Q: The target is a toxin from the Microgenomates group, or possibly one domain of it: MKTVKLVFAFAWDKGNREKPKQHGLTLEETEEAFFDENKIIFADWKHSVTEQRVTLFGKTKQGKLLNITYINRGSKIRIITARPINKREVHLYEKAT

The starting design is a 78-residue minibinder: SRTYEVIVFYDPKTGLEFIMSEPKMKEEFLRIYAETGGDAEKAAEAMYALQEEMAKEAGLDFEAILNGEAEEDEEENQ

Co-folded model of the target and the binder:
């Protein structure tokens, strides 16, 4: 087994850059959740990282807790959905931290 | 622009990749991988089952979590 560091850039285009705004989120705010040290991820562990859907629960700098679903493609993170977390998801995030 | 770094454990025998950038999930994976004798396919199945059980305990559907569209409150699922 080898350890590999992968580096991704956030990919914002006309197809996805308005998705966070539908829930009152800025693009910068959405990206902040990826750097929450207490974030949790849910992944389809049966697929490689570069084709895998991942859902992330993470906090922004202002403390807003987000649910973000994204896919890794090439060296890019392409966000599919981003929204505030719901009540059941909050319990899951809190239990894990 | 901002970049996001991901640490991945790669199994060259199977080609499977495991995201290790989240501390608790990293700890669970390393324990399971060792318990399987380094069997990446069995570890992947166990990790999937672990997260499925975590979601179920919270009253959530793991496949819906992975999709990102079905994790909304009841009013959005009606």

Where do they meet?

A: The binder's first strand pairs with the target's strand from Lys2 to Phe8. Its helices and loops reach target Phe42 and Trp45 and the helix bearing Arg88 and Leu92. Every structure and outcome here is a model's prediction, so effects on binding are plausible guesses rather than measurements.

Q: The first step makes four swaps in the binder, P12E/E22T/D61S/A70D. How does it fare?

A: The calculation favors it, and it becomes the baseline. Binder loop residue Asp70 gains a salt bridge to target Arg83 and a hydrogen bond to Asn86, where alanine had no lasting contact. Glu12 reaches target Lys2, residue 22 moves from target Ile40 and Ile41 to Lys39, and Ser61 stays clear. The new charge pair is a plausible contributor, but no swap is isolated.

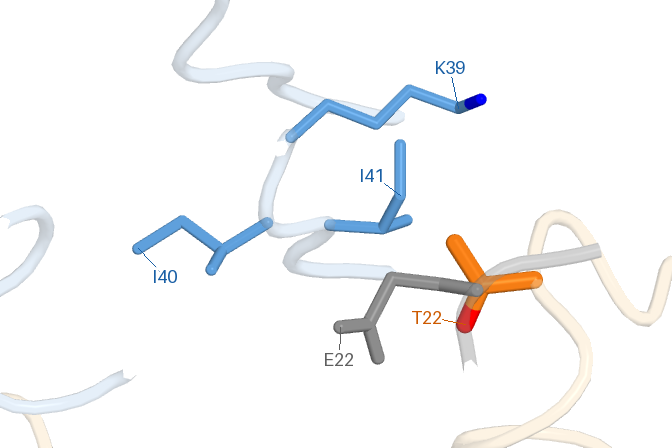
E22T near target Lys39, Ile40 and Ile41, with the old side chain gray, the new one orange and target residues blue. Only one of the repeated predictions is pictured each time, with dashes for its possible hydrogen bonds; the text follows the consensus of the predictions, so the two can differ.

Q: What about Y33M/M47Q/L66K/E75I?

A: It is strongly disfavored, and no reliable complex emerges. In the baseline, the binder's helices set Tyr33 against target Met1, Met47 against Trp45, and Leu66 against Phe42, Ala43 and Asp44; Glu75 is free. Putting polar groups in place of Met47 and Leu66 may spoil hydrophobic packing.

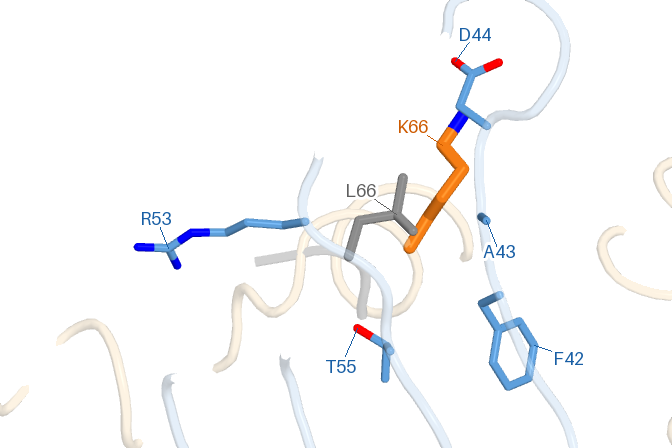
L66K beside target Phe42, Ala43 and Asp44.

Q: And E5Y/E17H/E75P?

A: This too is heavily disfavored, leaving the binder's placement uncertain. Its strand residues Glu5 and Glu17 give up their positions against target Lys5 and Val49, and proline could disrupt its last helix. The cause cannot be singled out.

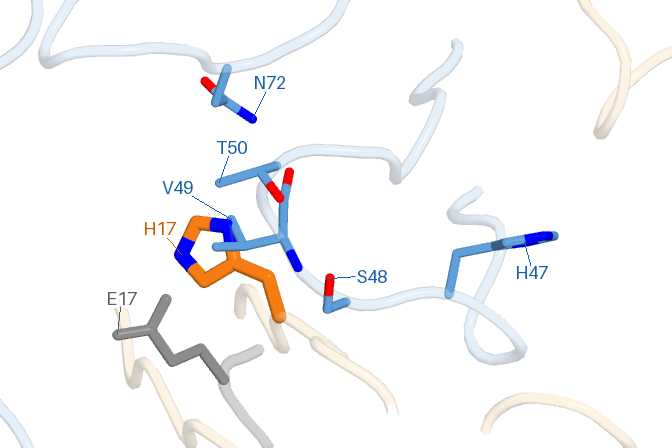
E17H near target Ser48 and Val49, with the variant laid onto the earlier design's pose.

Q: What does L30F do?

A: The calculation is indifferent, so the baseline stays. In the binder's first helix, phenylalanine rests on target Met1, which leucine only grazed, while Glu12 loses target Lys2. An added hydrophobic contact need not bring a net gain.

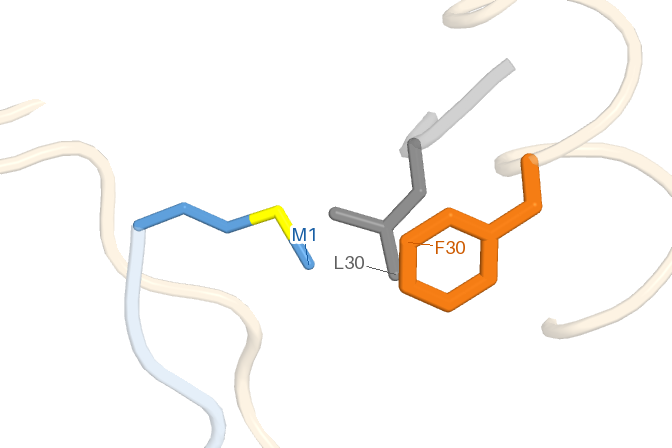
L30F next to target Met1.

Q: How does Y4D/E17R/S21R come out?

A: It is disfavored, and the binder docks differently. Binder Tyr4 made a backbone hydrogen bond to target Phe8 and lay against Phe34, Phe35, Lys39 and Ile77; aspartate keeps none of this. Arg17 leaves target Val49 for salt bridges with Glu28 and Glu31, and residue 21 trades target Ile41 for Phe35. The mostly nonpolar patch probably suits aspartate poorly, though the arginines may also drive the move.

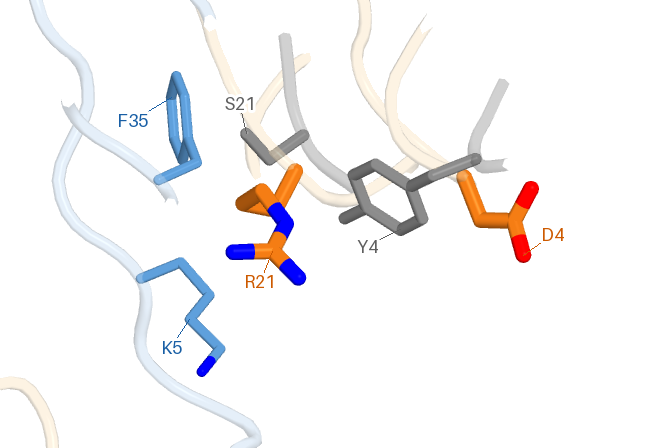
Y4D and S21R with target Lys5 and Phe35, the old binder laid onto the new pose.

Q: What happens with Y10D?

A: The calculation disfavors it sharply. At the end of the binder's first strand, a backbone hydrogen bond to target Lys2 gives way to a salt bridge with that residue, and binder Tyr4 loses its backbone bond to target Phe8. Aspartate is a poor strand former, so it may loosen the whole pairing.

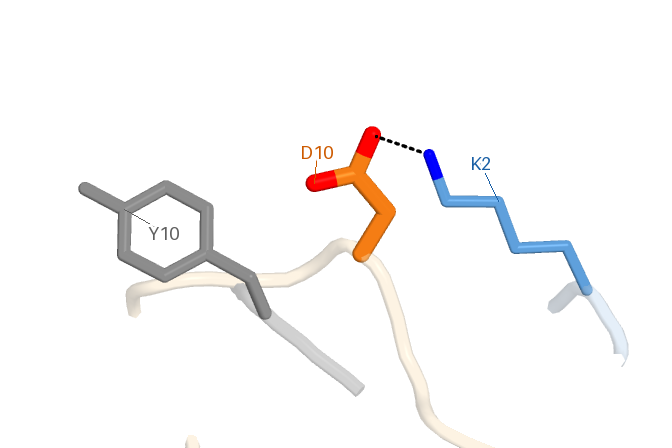
Y10D beside target Lys2.

Q: And Y4L?

A: It is favored and becomes the baseline. Leucine keeps the backbone bond to target Phe8 and the contacts with Phe34, Phe35 and Ile77, dropping Lys39, while binder Thr3 gains target Ala9. This lone swap suggests that a compact hydrophobic side chain fits the patch better than tyrosine.

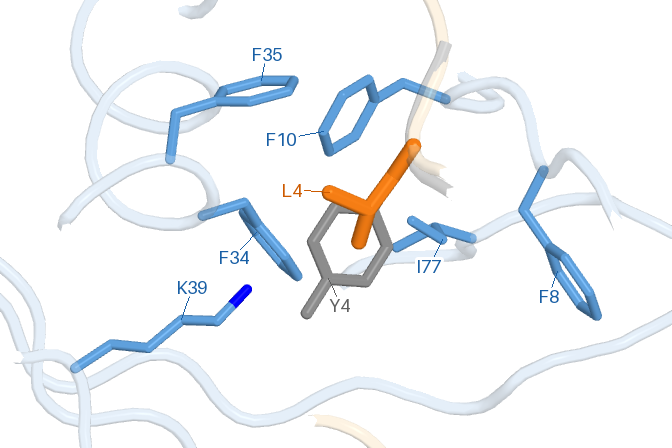
Y4L among target Phe8, Phe34, Phe35 and Ile77.

Q: What does I7T change?

A: The calculation rates it about level, and it is not kept. On the binder's first strand, threonine still touches target Thr3 but loses Lys5. Both side chains are beta-branched, which may preserve the strand.

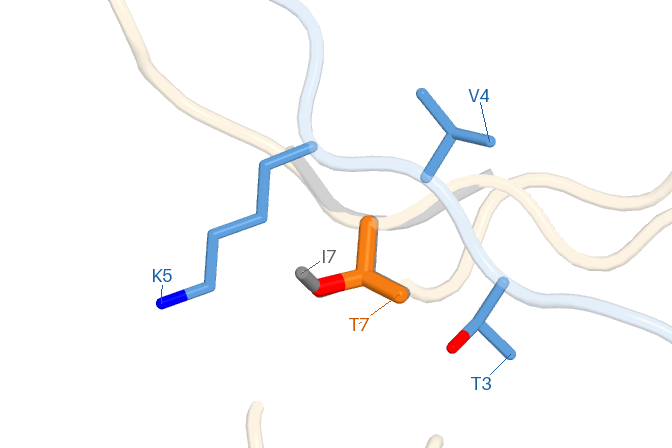
I7T across from target Thr3, Val4 and Lys5.

Q: How about F62D?

A: That is strongly disfavored, with no dependable docking. Phe62, in the binder's third helix, lies against target Phe42. Replacing the ring with a small charged group probably breaks that hydrophobic contact and may unsettle the binder's own fold.

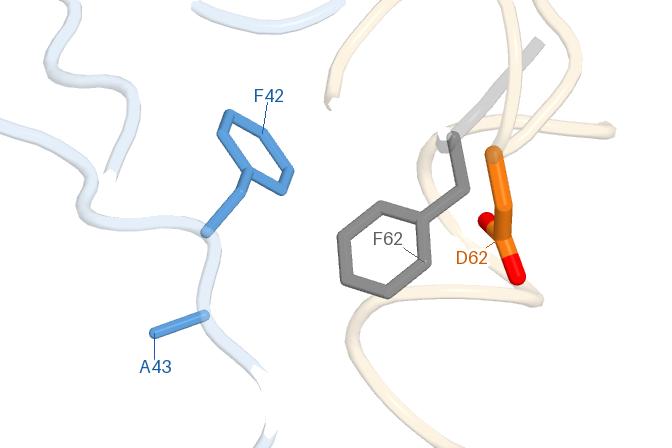
F62D near target Phe42 and Ala43.

Q: And T36V?

A: It makes little difference to the calculation, and the baseline stands. Neither side chain at this first-helix position holds a contact with the target.

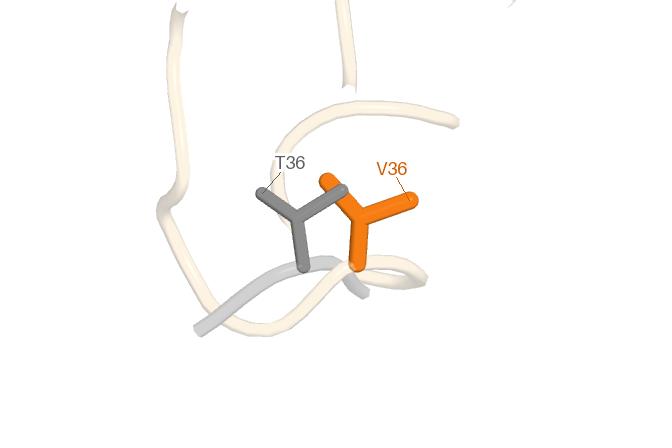
T36V, with no target residue close enough to draw.

Q: What comes of T22R/L60P/I65T?

A: It is heavily disfavored, and the pose shifts. Binder Pro60 only brushes target Arg88, where leucine leaned on Arg88 and Glu89. Thr65 loses isoleucine's hold on target Phe42 and Thr55. Arg22, whose predecessor touched target Lys39, bonds to the backbone of Asn38, Lys39, Tyr93 and Ala96. Meanwhile the strand pairing slips, with binder Leu4 facing target Leu6 instead of Phe8. The new bonds apparently cannot offset the losses.

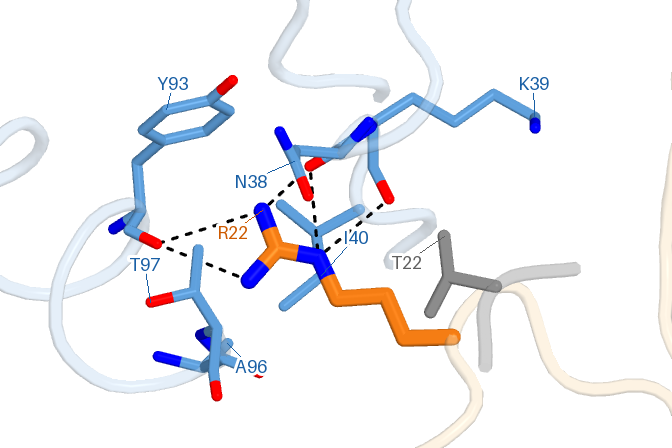
T22R near target Asn38, Lys39, Tyr93 and Ala96, with the old binder laid onto the new pose.

Q: What about Q51R/M54L/E57D?

A: The calculation disfavors these second-helix swaps. Binder Gln51 hydrogen-bonds to target Trp45 and the backbone of Ile41 and Ala43; arginine remains in contact but keeps only the Ile41 bond. Residue 54 moves from target Phe42 to Leu92, and Asp57 loses a faint contact with target Lys95. Glutamine's amide, both donor and acceptor, may suit this spot better.

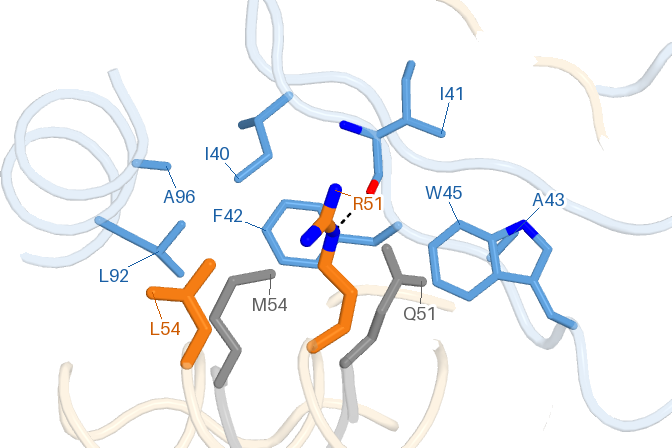
Q51R and M54L near target Ile41, Phe42, Ala43, Trp45 and Leu92.

Q: And I7T/A46T/K56R?

A: This set is favored, giving a new baseline. Binder Thr7 again keeps target Thr3 and loses Lys5, while second-helix positions 46 and 56 stay off the target. Since I7T alone was neutral, the other swaps or the combination may matter, but the contacts do not explain the gain.

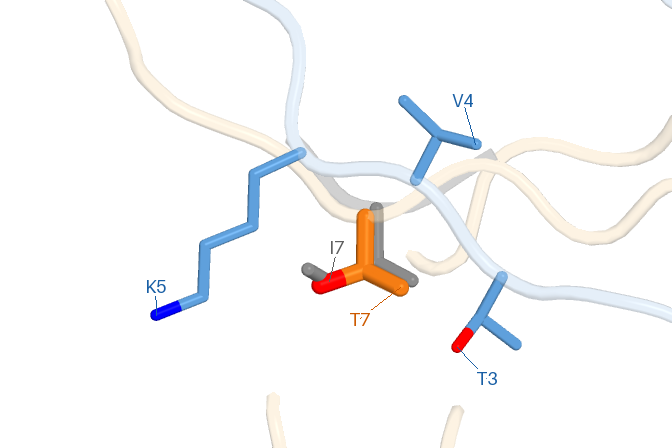
I7T facing target Thr3, Val4 and Lys5.

Q: How does A44G/I65F/L66I do?

A: The calculation strongly disfavors it. Binder Gly44 only skims target Trp45, on which alanine rested, and Ile66 keeps target Ala43 and Asp44 but loses Phe42. Phe65 retains target Phe42 and Thr55 and adds Phe57 and Glu89. Weaker packing around Trp45 and Phe42, or glycine loosening the second helix, could outweigh that extra reach.

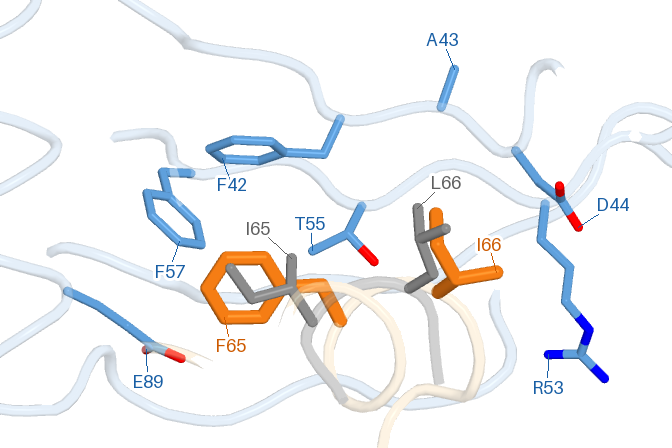
I65F and L66I near target Phe42, Thr55, Phe57 and Glu89.

Q: What about R2K/T22I/E69I?

A: These loop swaps are disfavored. Binder residue 2 keeps target Phe10 and Phe35, adds Glu31 and no longer sits near the like charge of Lys61. Ile22 adds target Ile41 to Lys39. Ile69, however, loses glutamate's hydrogen bond with target Arg83, a possible cost that cannot be separated from the rest.

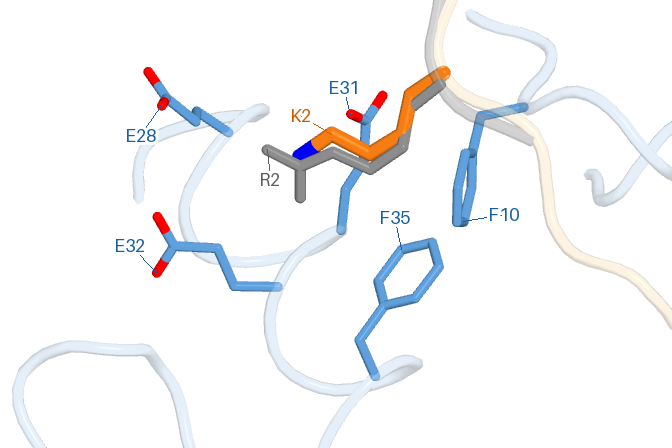
R2K near target Phe10, Glu31 and Phe35.

Q: And R2P/V8T/Q51F?

A: It is sharply disfavored, and the strands slide out of register. Binder Pro2 leaves target Phe10 and Phe35 to pair with Phe8, displacing binder Leu4, and residue 8 pairs with target Lys2 instead of Val4. Phe51 touches target Phe42 and Trp45 but cannot make glutamine's hydrogen bonds. Either disruption could be responsible.

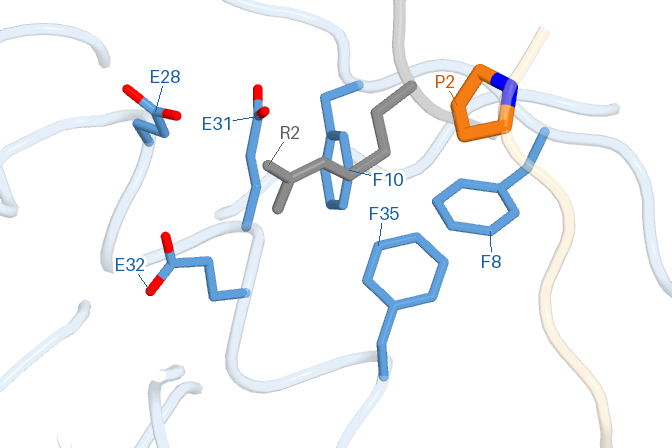
R2P near target Phe8, Phe10 and Phe35.

Q: What does E12Y/E17W/A44V/A58D give?

A: The calculation disfavors it by a wide margin. Binder Tyr12 loses a hydrogen bond to target Met1, and Trp17 exchanges bonds with target Ser48 and Val49 for contact with Leu6. Val44 still meets target Trp45. Asp58 leaves target Leu92 for His91 and a salt bridge with Lys95, which seemingly does not repay the lost bonds and packing.

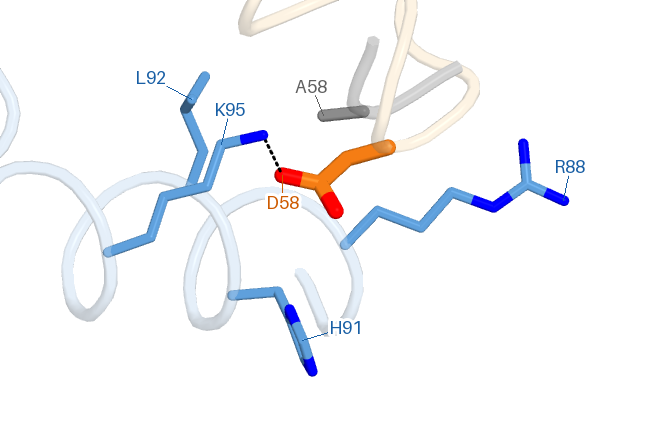
A58D near target His91, Leu92 and Lys95.

Q: And I32L/T36V/A43L?

A: It is favored and becomes the baseline. None of these binder helix positions holds a target contact before or after, and T36V alone was neutral. Elsewhere, binder Val6, Asp11 and Leu16 gain target Leu6, Met1 and Ser48, while some other contacts fade. Better packing within the binder is conceivable, but the contacts leave the reason open.

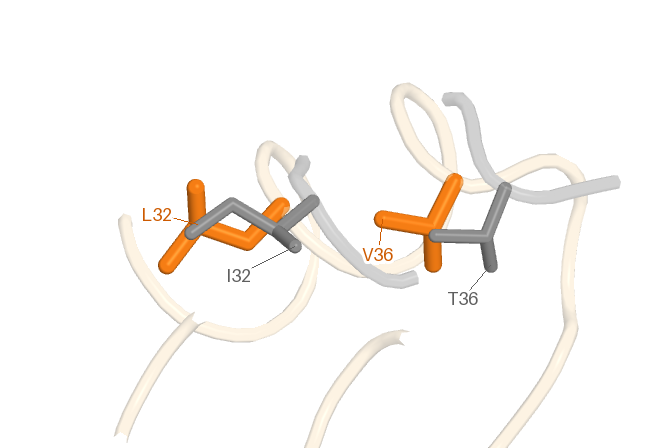
I32L and T36V, with the old binder laid onto the new pose and no target residue close enough to draw.

Q: Which design is best overall?

A: That last baseline, which the calculation strongly favors over the start, with a confidently predicted interface. It combines P12E/E22T/D61S/A70D, Y4L, I7T/A46T/K56R and I32L/T36V/A43L: SRTLEVTVFYDEKTGLEFIMSTPKMKEEFLRLYAEVGGDAEKLAETMYALQEEMAREAGLSFEAILNGEDEEDEEENQ

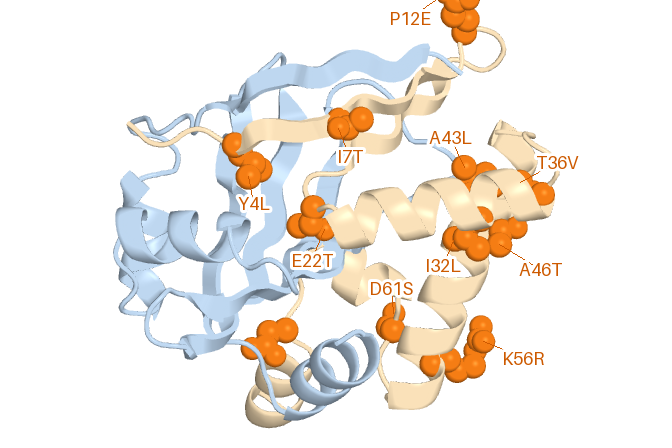
The final complex, with the target pale blue, the binder pale orange and side chains that differ from the start as orange spheres.

Q: So what does this target want from a binder?

A: The predictions favor a strand held in register, with binder Leu4, Val6, Val8 and Tyr10 bonded to the backbone of target Phe8, Leu6, Val4 and Lys2. Single swaps support leucine over tyrosine at position 4, near target Phe35 and Ile77, and argue against aspartate in place of Tyr10 or Phe62.

On the weaker evidence of grouped swaps, they favor nonpolar binder side chains around target Phe42 (Phe62, Ile65, Leu66), Trp45 (Ala44, Met47) and Leu92 (Ala58, Leu60). Polar groups fit where they have partners: binder Gln51 with target Ile41, Ala43 and Trp45, Glu17 with target Ser48, and Glu69 and Asp70 with target Arg83.

They disfavor charges on the hydrophobic patches and changes that disturb the strand pairing, even when a new salt bridge or hydrogen bond appears in exchange.